Designing a minibinder against FliJ

The target is the flagellar protein FliJ from Bacillota.

Target sequence: MRRFKFNLNTALRVKQRIEQIREQQLMEARKALEIEKRELMVLKEKESDIKQAMERKLERKLKAAELMLYEAVMNTLKDRIVNQEVRVEQAREKSREAMESFLAARRERQAIEKLKEKKYAGYLVELNREEQKILDDIASLAYIRRGWEE

Starting binder sequence: DEKEFVKFIYKRAQENAKILKENLEIAKKIEEKRKEKEKKNKDEKKDKKKEKKSKGKSLRRLIKKVESRLRKVERLIDLLSEMLEEIEEEE

Modelled complex:
């Protein structure tokens, strides 16, 4: 009786390792995206805080220099916010690419596993055929012996 | 000193414009990549196309925001350049 052999076991192990590496890279990309989102939230909170502080001051007499300073700070913050929004989109794109890479690696590993399943099923069919031939031979001998006894 | 203050703001504006230009190019590359993927997937019926359309509008708005900020900074740079020329001629 022959043992089941699958000649692509080394390739399967390699694909499993690649899938694991891609999964870790995906997790790292998602973490980086959350960091960039958090930084954007901080900048937007600063914008809101400064707007509220200025609204309270506008109920009082303001100097032209105070208004110019506020405008300079707000314009700088608007630039920082749009730049950070681009950084978030860049991190989002990297996360999407990492997901695509992980899914491709998973499909490759799954394809080899499916091939292994097919080869094992074929092995079982062949094993059953060999056993059936043995049983048929035994039955033939029993039939011949019974004919002699009659 | 008025000259040194204007030089300081001028240098800051130039740095800001550089960063905005770099981020504009990054955003445009992301948009191009998404458009290429949409062409390859146009025969697929999936709900993720709705999601991609929504994200495409958001990215387009972001590109316009960066362009608007860049135009404002570039006008500031031009103004400051003119002010520096006038100050140096008077000296």
């Amino acid at each position: 009786m022959r043992r089941f052999k699958f000649n692509l076991n080394t390739a399967l192990r390699v694909k499993q390792r690649i899938e694991q590496i891609r999964e870790q890279q995906l997790m790292e990309a998602r973490k980086a995206l959350e960091i960039e989102k958090r930084e954007l939230m901080v900048l937007k909170e600063k914008e809101s805080d400064i707007k509220q502080a200025m609204e309270r001051k506008l109920e009082r007499k303001l100097k032209a220099a105070e208004l110019m300073l506020y405008e300079a700070v707000m314009n700088t913050l608007k630039d920082r916010i749009v730049n950070q929004e681009v950084r978030v989109e860049q991190a989002r794109e990297k996360s999407r690419e990492a997901m695509e890479s992980f899914l491709a690696a998973r499909r490759e590993r799954q394809a080899i596993e499916k091939l292994k399943e097919k080869k094992y099923a074929g092995y079982l069919v062949e094993l059953n055929r060999e056993e059936q031939k043995i049983l048929d031979d035994i039955a033939s001998l029993a039939y011949i012996r019974r004919g002699w006894e009659e | 000193d008025e000259k040194e203050f204007v030089k300081f703001i001028y240098k800051r504006a130039q740095e800001n414009a550089k960063i905005l230009k770099e981020n504009l190019e990054i955003a445009k590359k992301i948009e191009e990549k998404r458009k290429e993927k949409e062409k390859k997937n146009k025969d697929e019926k999936k709900d993720k196309k709705k999601e991609k359309k929504s994200k495409g509008k958001s990215l387009r708005r972001l590109i316009k925001k960066v362009e608007s900020r860049l135009r404002k900074v570039e006008r500031l740079i031009d103004l400051l350049s003119e002010m520096l020329e006038e100050i140096e001629e008077e000296e």

All structures and binding outcomes here are computer predictions, judged by how a model scores the interface, and none has been measured.

1. In the binder's first helix, A27 rests against the target's V86. What does A27→V do? The score is essentially unchanged, so the starting design remains the running best. Valine keeps the same partner. Elsewhere, binder L59 reaches target E89 while binder N23 stops packing against target N83. The extra bulk seems to fit without bringing a net benefit.

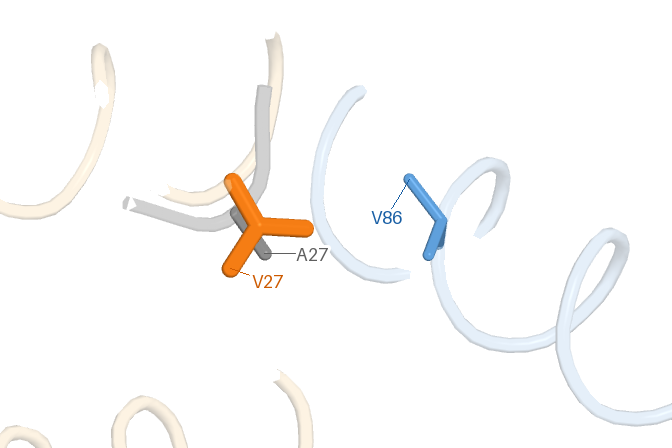
A27→V beside target V86, with the old side chain in gray, the new one in orange and the target's residues in blue. In every panel, a dashed line is a polar contact in that particular model; the discussion ignores those that don't recur across predictions.

2. Binder N16, also in the first helix, lies against target D79 and hydrogen-bonds to it. How does N16→Y fare? This candidate is far inferior by the score and is dropped. The model can no longer place the binder with confidence, so there are no new contacts to read. An aromatic ring may be too large for the space asparagine occupies.

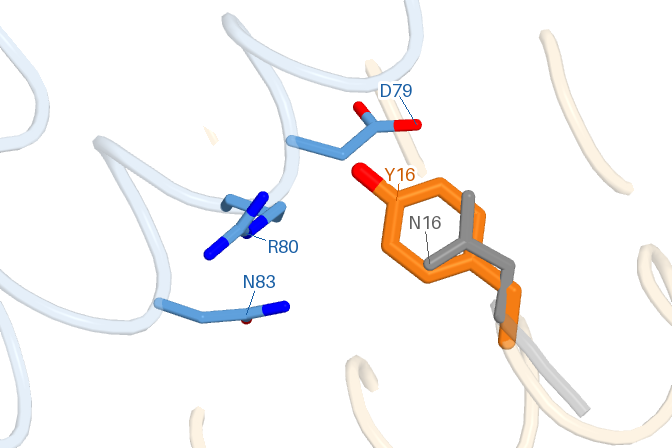
N16→Y laid onto the earlier design's pose, with target D79, R80 and N83.

3. In the second helix, binder K65 leans on target V82 and forms a salt bridge with E85. What follows from K65→P? The mutation is expected to hurt greatly and is discarded. No reliable binding arrangement emerges. Proline has no charge to offer E85 and lacks the backbone hydrogen a helix needs, so it probably disturbs neighboring contacts too.

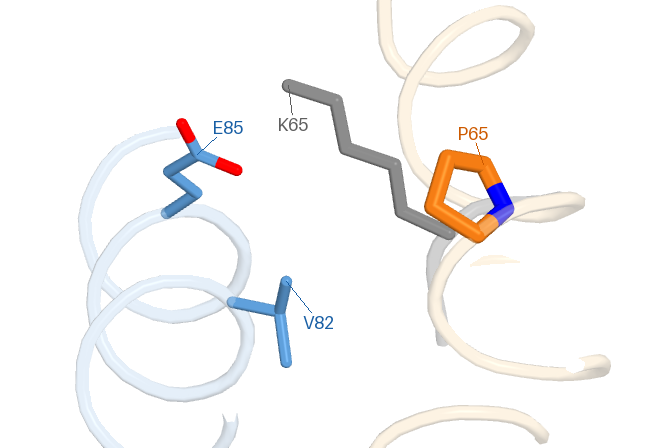
K65→P laid onto the earlier design's pose, with target V82 and E85.

4. Binder I30, in the first helix, lies across target E89, Q90 and E93. What is the effect of I30→V? By the score, the candidate is inferior, and the running best stands. Valine touches only E93, and the binder shifts on the target. Isoleucine's extra carbon likely helps it span the nonpolar stems of these polar side chains.

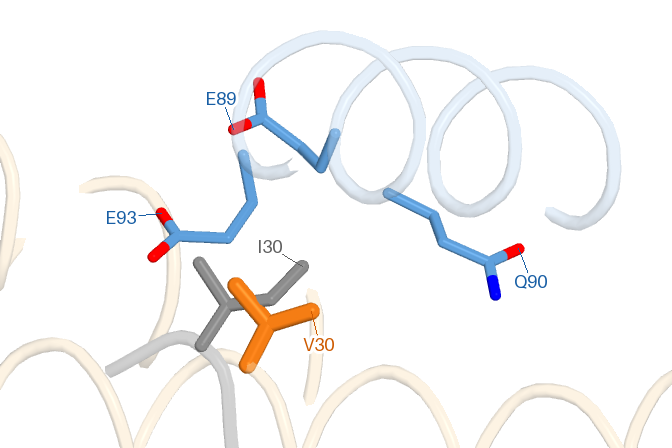
I30→V with target E89, Q90 and E93.

5. Farther along that helix, binder K37 makes salt bridges with target E93 and E100. How does K37→Q compare? It is expected to hurt, so lysine stays. Glutamine finds no lasting partner, and binder N23 also loses its packing against target N83. A neutral amide appears to be a poor substitute for a positive charge beside these glutamates.

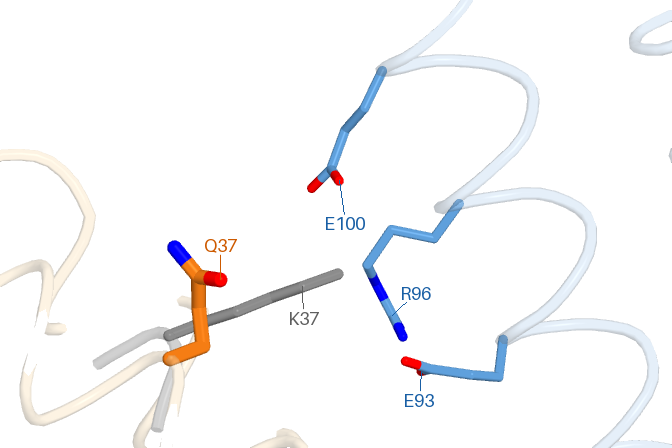
K37→Q with target E93, R96 and E100.

6. Binder V66, in the second helix, sits against target V82. What happens with V66→E? The candidate is far inferior by the score and is set aside. Its position on the target becomes uncertain. The likely cause is that a carboxylate, which is costly to take out of water, replaces one side of a hydrophobic pairing.

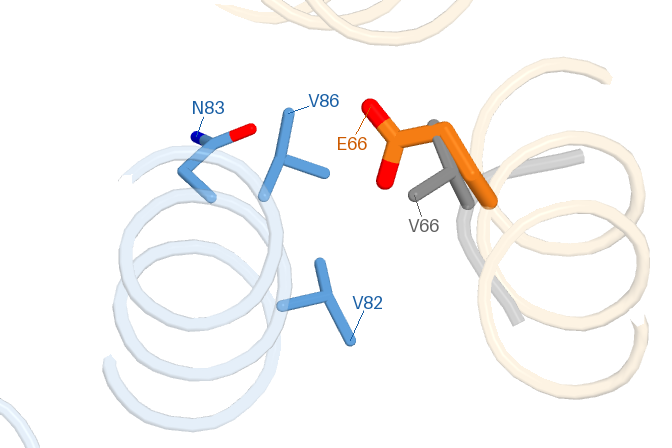
V66→E laid onto the earlier design's pose, with target V82, N83 and V86.

7. Binder K37 still pairs with target E93 and E100 in the running best. What does K37→G bring? This mutation is expected to hurt and is not kept. Both salt bridges vanish, along with the packing of binder N23 against target N83. Glycine can loosen a helix, but since helix-friendly glutamine also falls short, the missing charge is the simpler explanation.

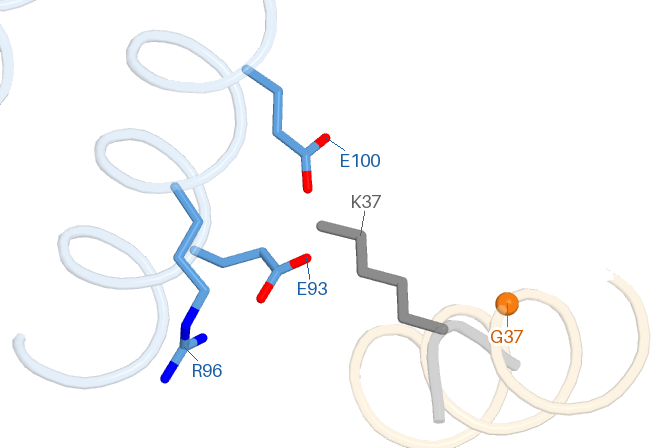
K37→G with target E93, R96 and E100.

8. Binder N23, in the first helix, hydrogen-bonds to target N83 and touches both N83 and V86. Where does N23→R leave the design? It comes out about level by the score, and asparagine is retained. Arginine keeps both packing contacts, but loses the hydrogen bond and approaches the target's positively charged R87. Binder K37 also lets go of target E93. Covering this surface may matter more than the particular hydrogen bond.

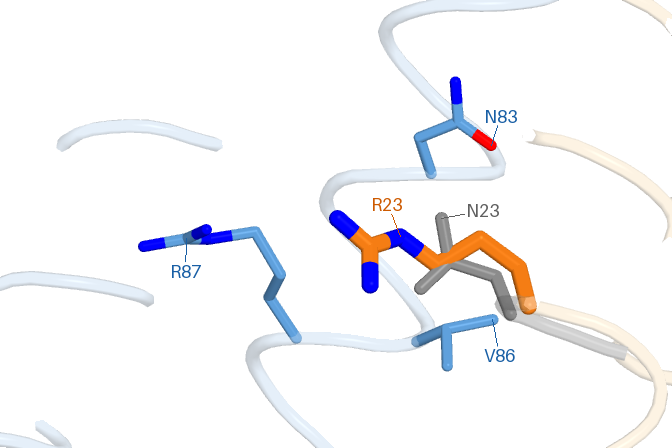
N23→R with target N83, V86 and R87.

9. Binder N16 touches target D79 and shares a hydrogen bond with it. How does N16→H perform? It is expected to hurt severely and is rejected. As with tyrosine, the model finds no trustworthy placement for the binder. Both rings can form hydrogen bonds, which suggests that asparagine's compact size and geometry are what suit this site.

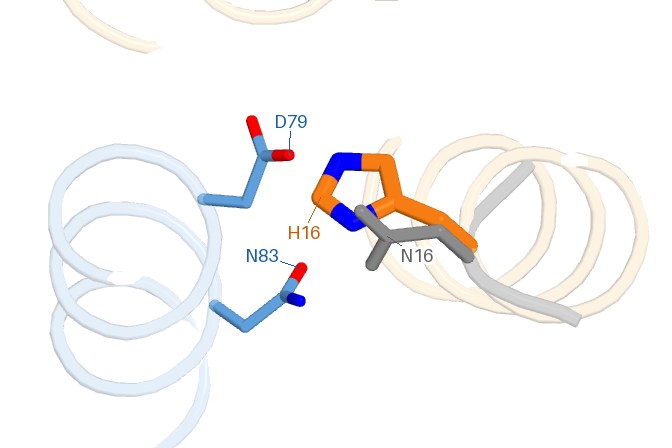
N16→H laid onto the earlier design's pose, with target D79 and N83.

10. Binder R12, a helical turn before N16, has no persistent contact with the target. What comes of R12→N? The candidate is superior by the score and becomes the running best, so the following candidates carry N12. Asparagine has no stable partner here either, and the salt bridge from binder K37 to target E93 is lost. The contacts do not explain the gain.

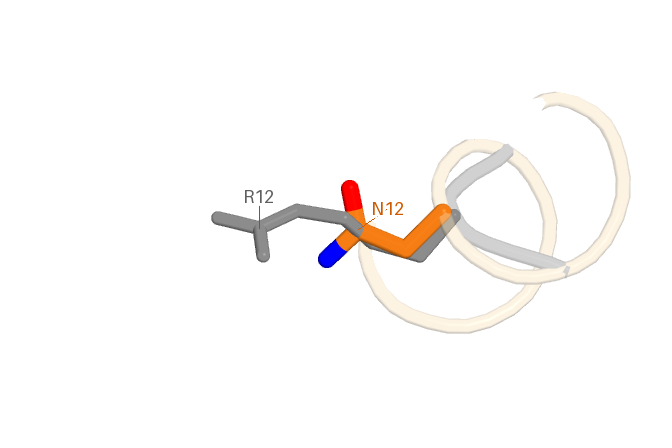
R12→N, with no target residue close enough to be drawn.

11. In the first helix, binder L20 only grazes target D79, V82 and N83. What does L20→Y change? The score puts this candidate far below the running best, and leucine stays. Tyrosine hydrogen-bonds to D79 and presses against D79 and V82, while binder L59 reaches target E89. However, binder A27, I30 and K65 lose their packing against target V86, Q90 and V82, respectively. The ring may make its own contacts by wedging the surrounding surfaces apart.

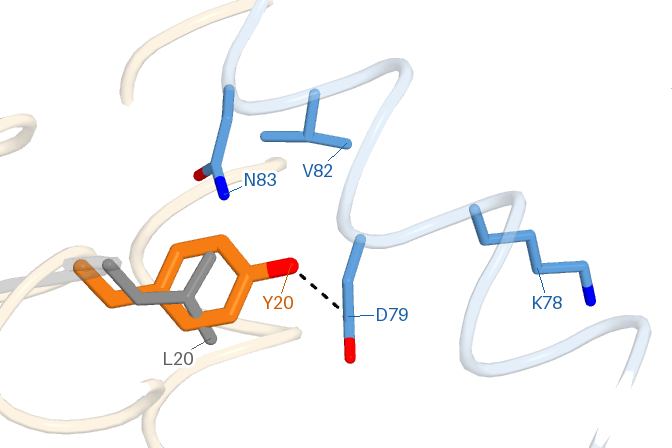
L20→Y with target K78, D79, V82 and N83.

12. Binder I26, in the first helix, meets target V86 and Q90. How does I26→T turn out? Little change in binding is expected, and the running best keeps isoleucine. Threonine touches the same two residues. Its branched shape and methyl group seem sufficient, even though it is smaller and more polar.

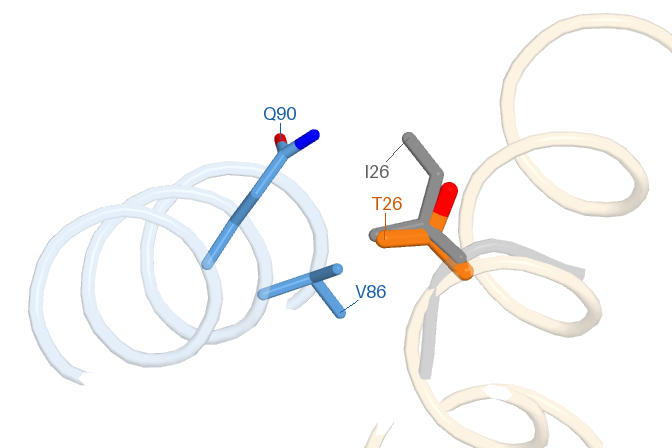
I26→T with target V86 and Q90.

13. From the second helix, binder L62 rests on target E85 and V86. What is the result of L62→R? The candidate is markedly inferior by the score and goes no further. The model cannot settle on a dependable complex. Although arginine could in principle pair with E85, a long, charged side chain probably fits badly where leucine covers the hydrophobic V86.

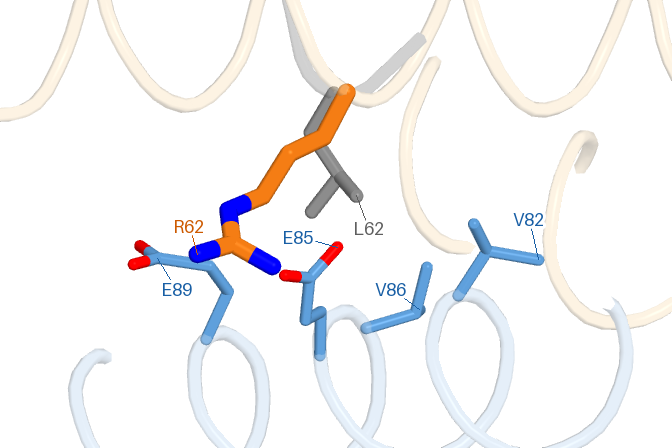
L62→R laid onto the earlier design's pose, with target V82, E85, V86 and E89.

14. Binder I19, in the first helix, just brushes target N83. What difference does I19→A make? There is hardly any by the score, and the mutation is not carried forward. Alanine remains in faint contact with N83, and binder K37 regains its salt bridge with target E93. The bulk of isoleucine appears to contribute little here.

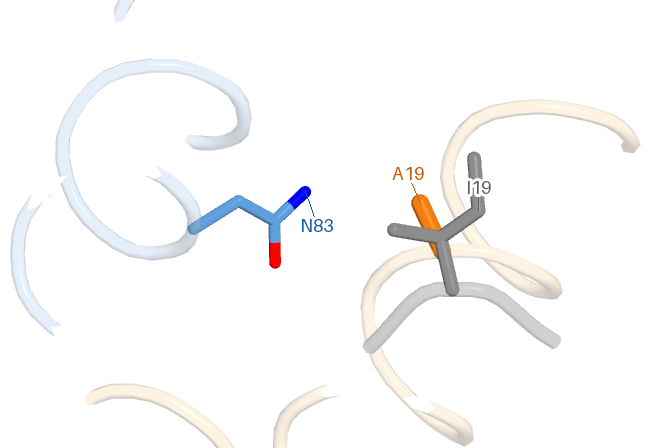
I19→A with target N83.

15. In the running best, binder I30 lies against target E89 and Q90. How does I30→R fare? It is expected to hurt a great deal, so isoleucine remains. Arginine touches Q90 and E93, and the binder moves. Binder F5 picks up target L69 and V73, and binder I9 picks up target A72, but binder I26 and A27 both leave target V86, and I26 also leaves Q90. Taken with the valine result, this suggests that isoleucine's size and shape help seat the helix.

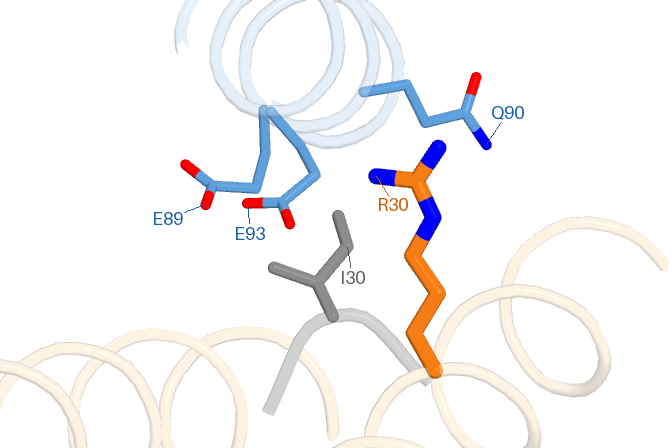
I30→R with target E89, Q90 and E93.

16. Binder L80, in the second helix, makes no sustained contact with the target. What follows from L80→Y? The mutation is expected to help, and this candidate becomes the running best. Tyrosine itself forms no lasting target contact, but binder F5 now rests against target M68 and L69, and binder N12 hydrogen-bonds to target T76. The effect seems indirect, perhaps through a change in how the binder's helices sit together that brings the start of the first helix onto the target.

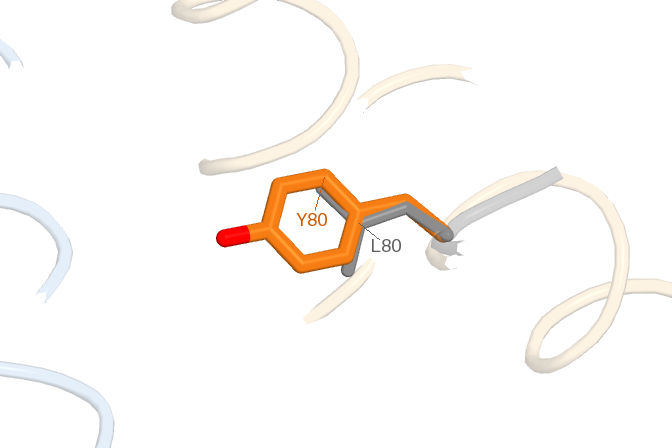
L80→Y with the old binder laid onto the new pose, and no target residue close enough to be drawn.

17. Binder K55, in the second helix, sits near the target's R96, which is also positive. What does K55→R do? The two designs are about even by the score, so the running best is unchanged. Arginine adds packing against R96 but keeps the like charges close. The mutation thus leaves any repulsion in place, and the added contact seems to count for little.

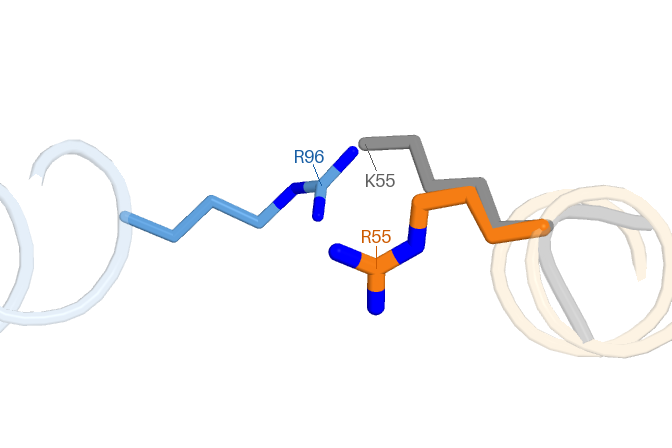
K55→R with target R96.

18. Binder V73, in the second helix, makes only glancing contact with target D79. How does V73→L compare? It is inferior by the score, and valine is kept. Leucine's contact with D79 is just as faint, while binder R69 now lies close to the positive charge of target K78. The larger side chain may nudge its neighbor toward that repulsion, though the link is uncertain.

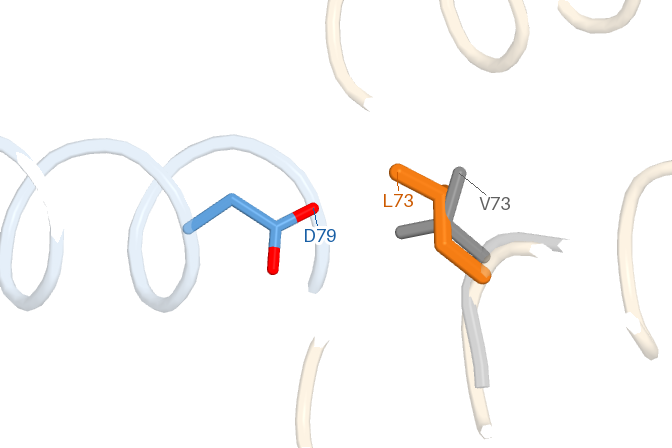
V73→L with target D79.

The best design overall is candidate 16, which carries R12→N/L80→Y. It is far superior to the starting design by the score, and its interface is predicted with confidence.

Final binder sequence: DEKEFVKFIYKNAQENAKILKENLEIAKKIEEKRKEKEKKNKDEKKDKKKEKKSKGKSLRRLIKKVESRLRKVERLIDLYSEMLEEIEEEE

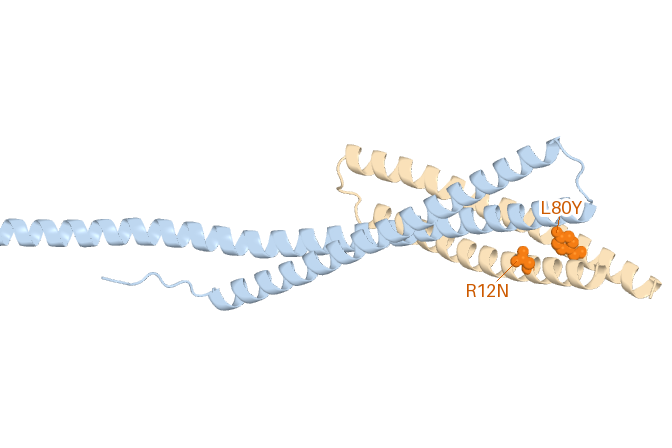
The whole final complex, with the target in pale blue, the binder in pale orange and the side chains that differ from the start as orange spheres.

For this target, the predictions favor two binder helices lying along the helical stretch from M68 to E100. At the center, target V82 and V86 call for nonpolar partners, supplied by binder A27, L62 and V66. Binder I30 extends this packing to target E89, Q90 and E93, and does better than either valine or arginine.

Around that center, the favored design sets positive charges against the target's acids: binder R69 with D79, K65 with E85, R34 with E89 and E93, K33 with E97, and K37 with E100. Of these, only K37 and K65 are tested, and every replacement is expected to hurt.

At the other end, compact polar side chains suit target T76, which hydrogen-bonds to both binder N12 and N16 in the final model. Hydrophobic binder residues F5, I9 and M83 cover the patch formed by target M68, L69 and A72. Binder Y80 is favored without steadily touching the target, so positions outside the interface deserve attention too.

Binder positions 19, 23, 26, 27 and 55 each tolerate the one substitution tried, without a clear gain. The predictions argue against rings at binder positions 16 and 20, charges at 30, 62 and 66, proline at 65, leucine at 73, and losing the positive charge at 37.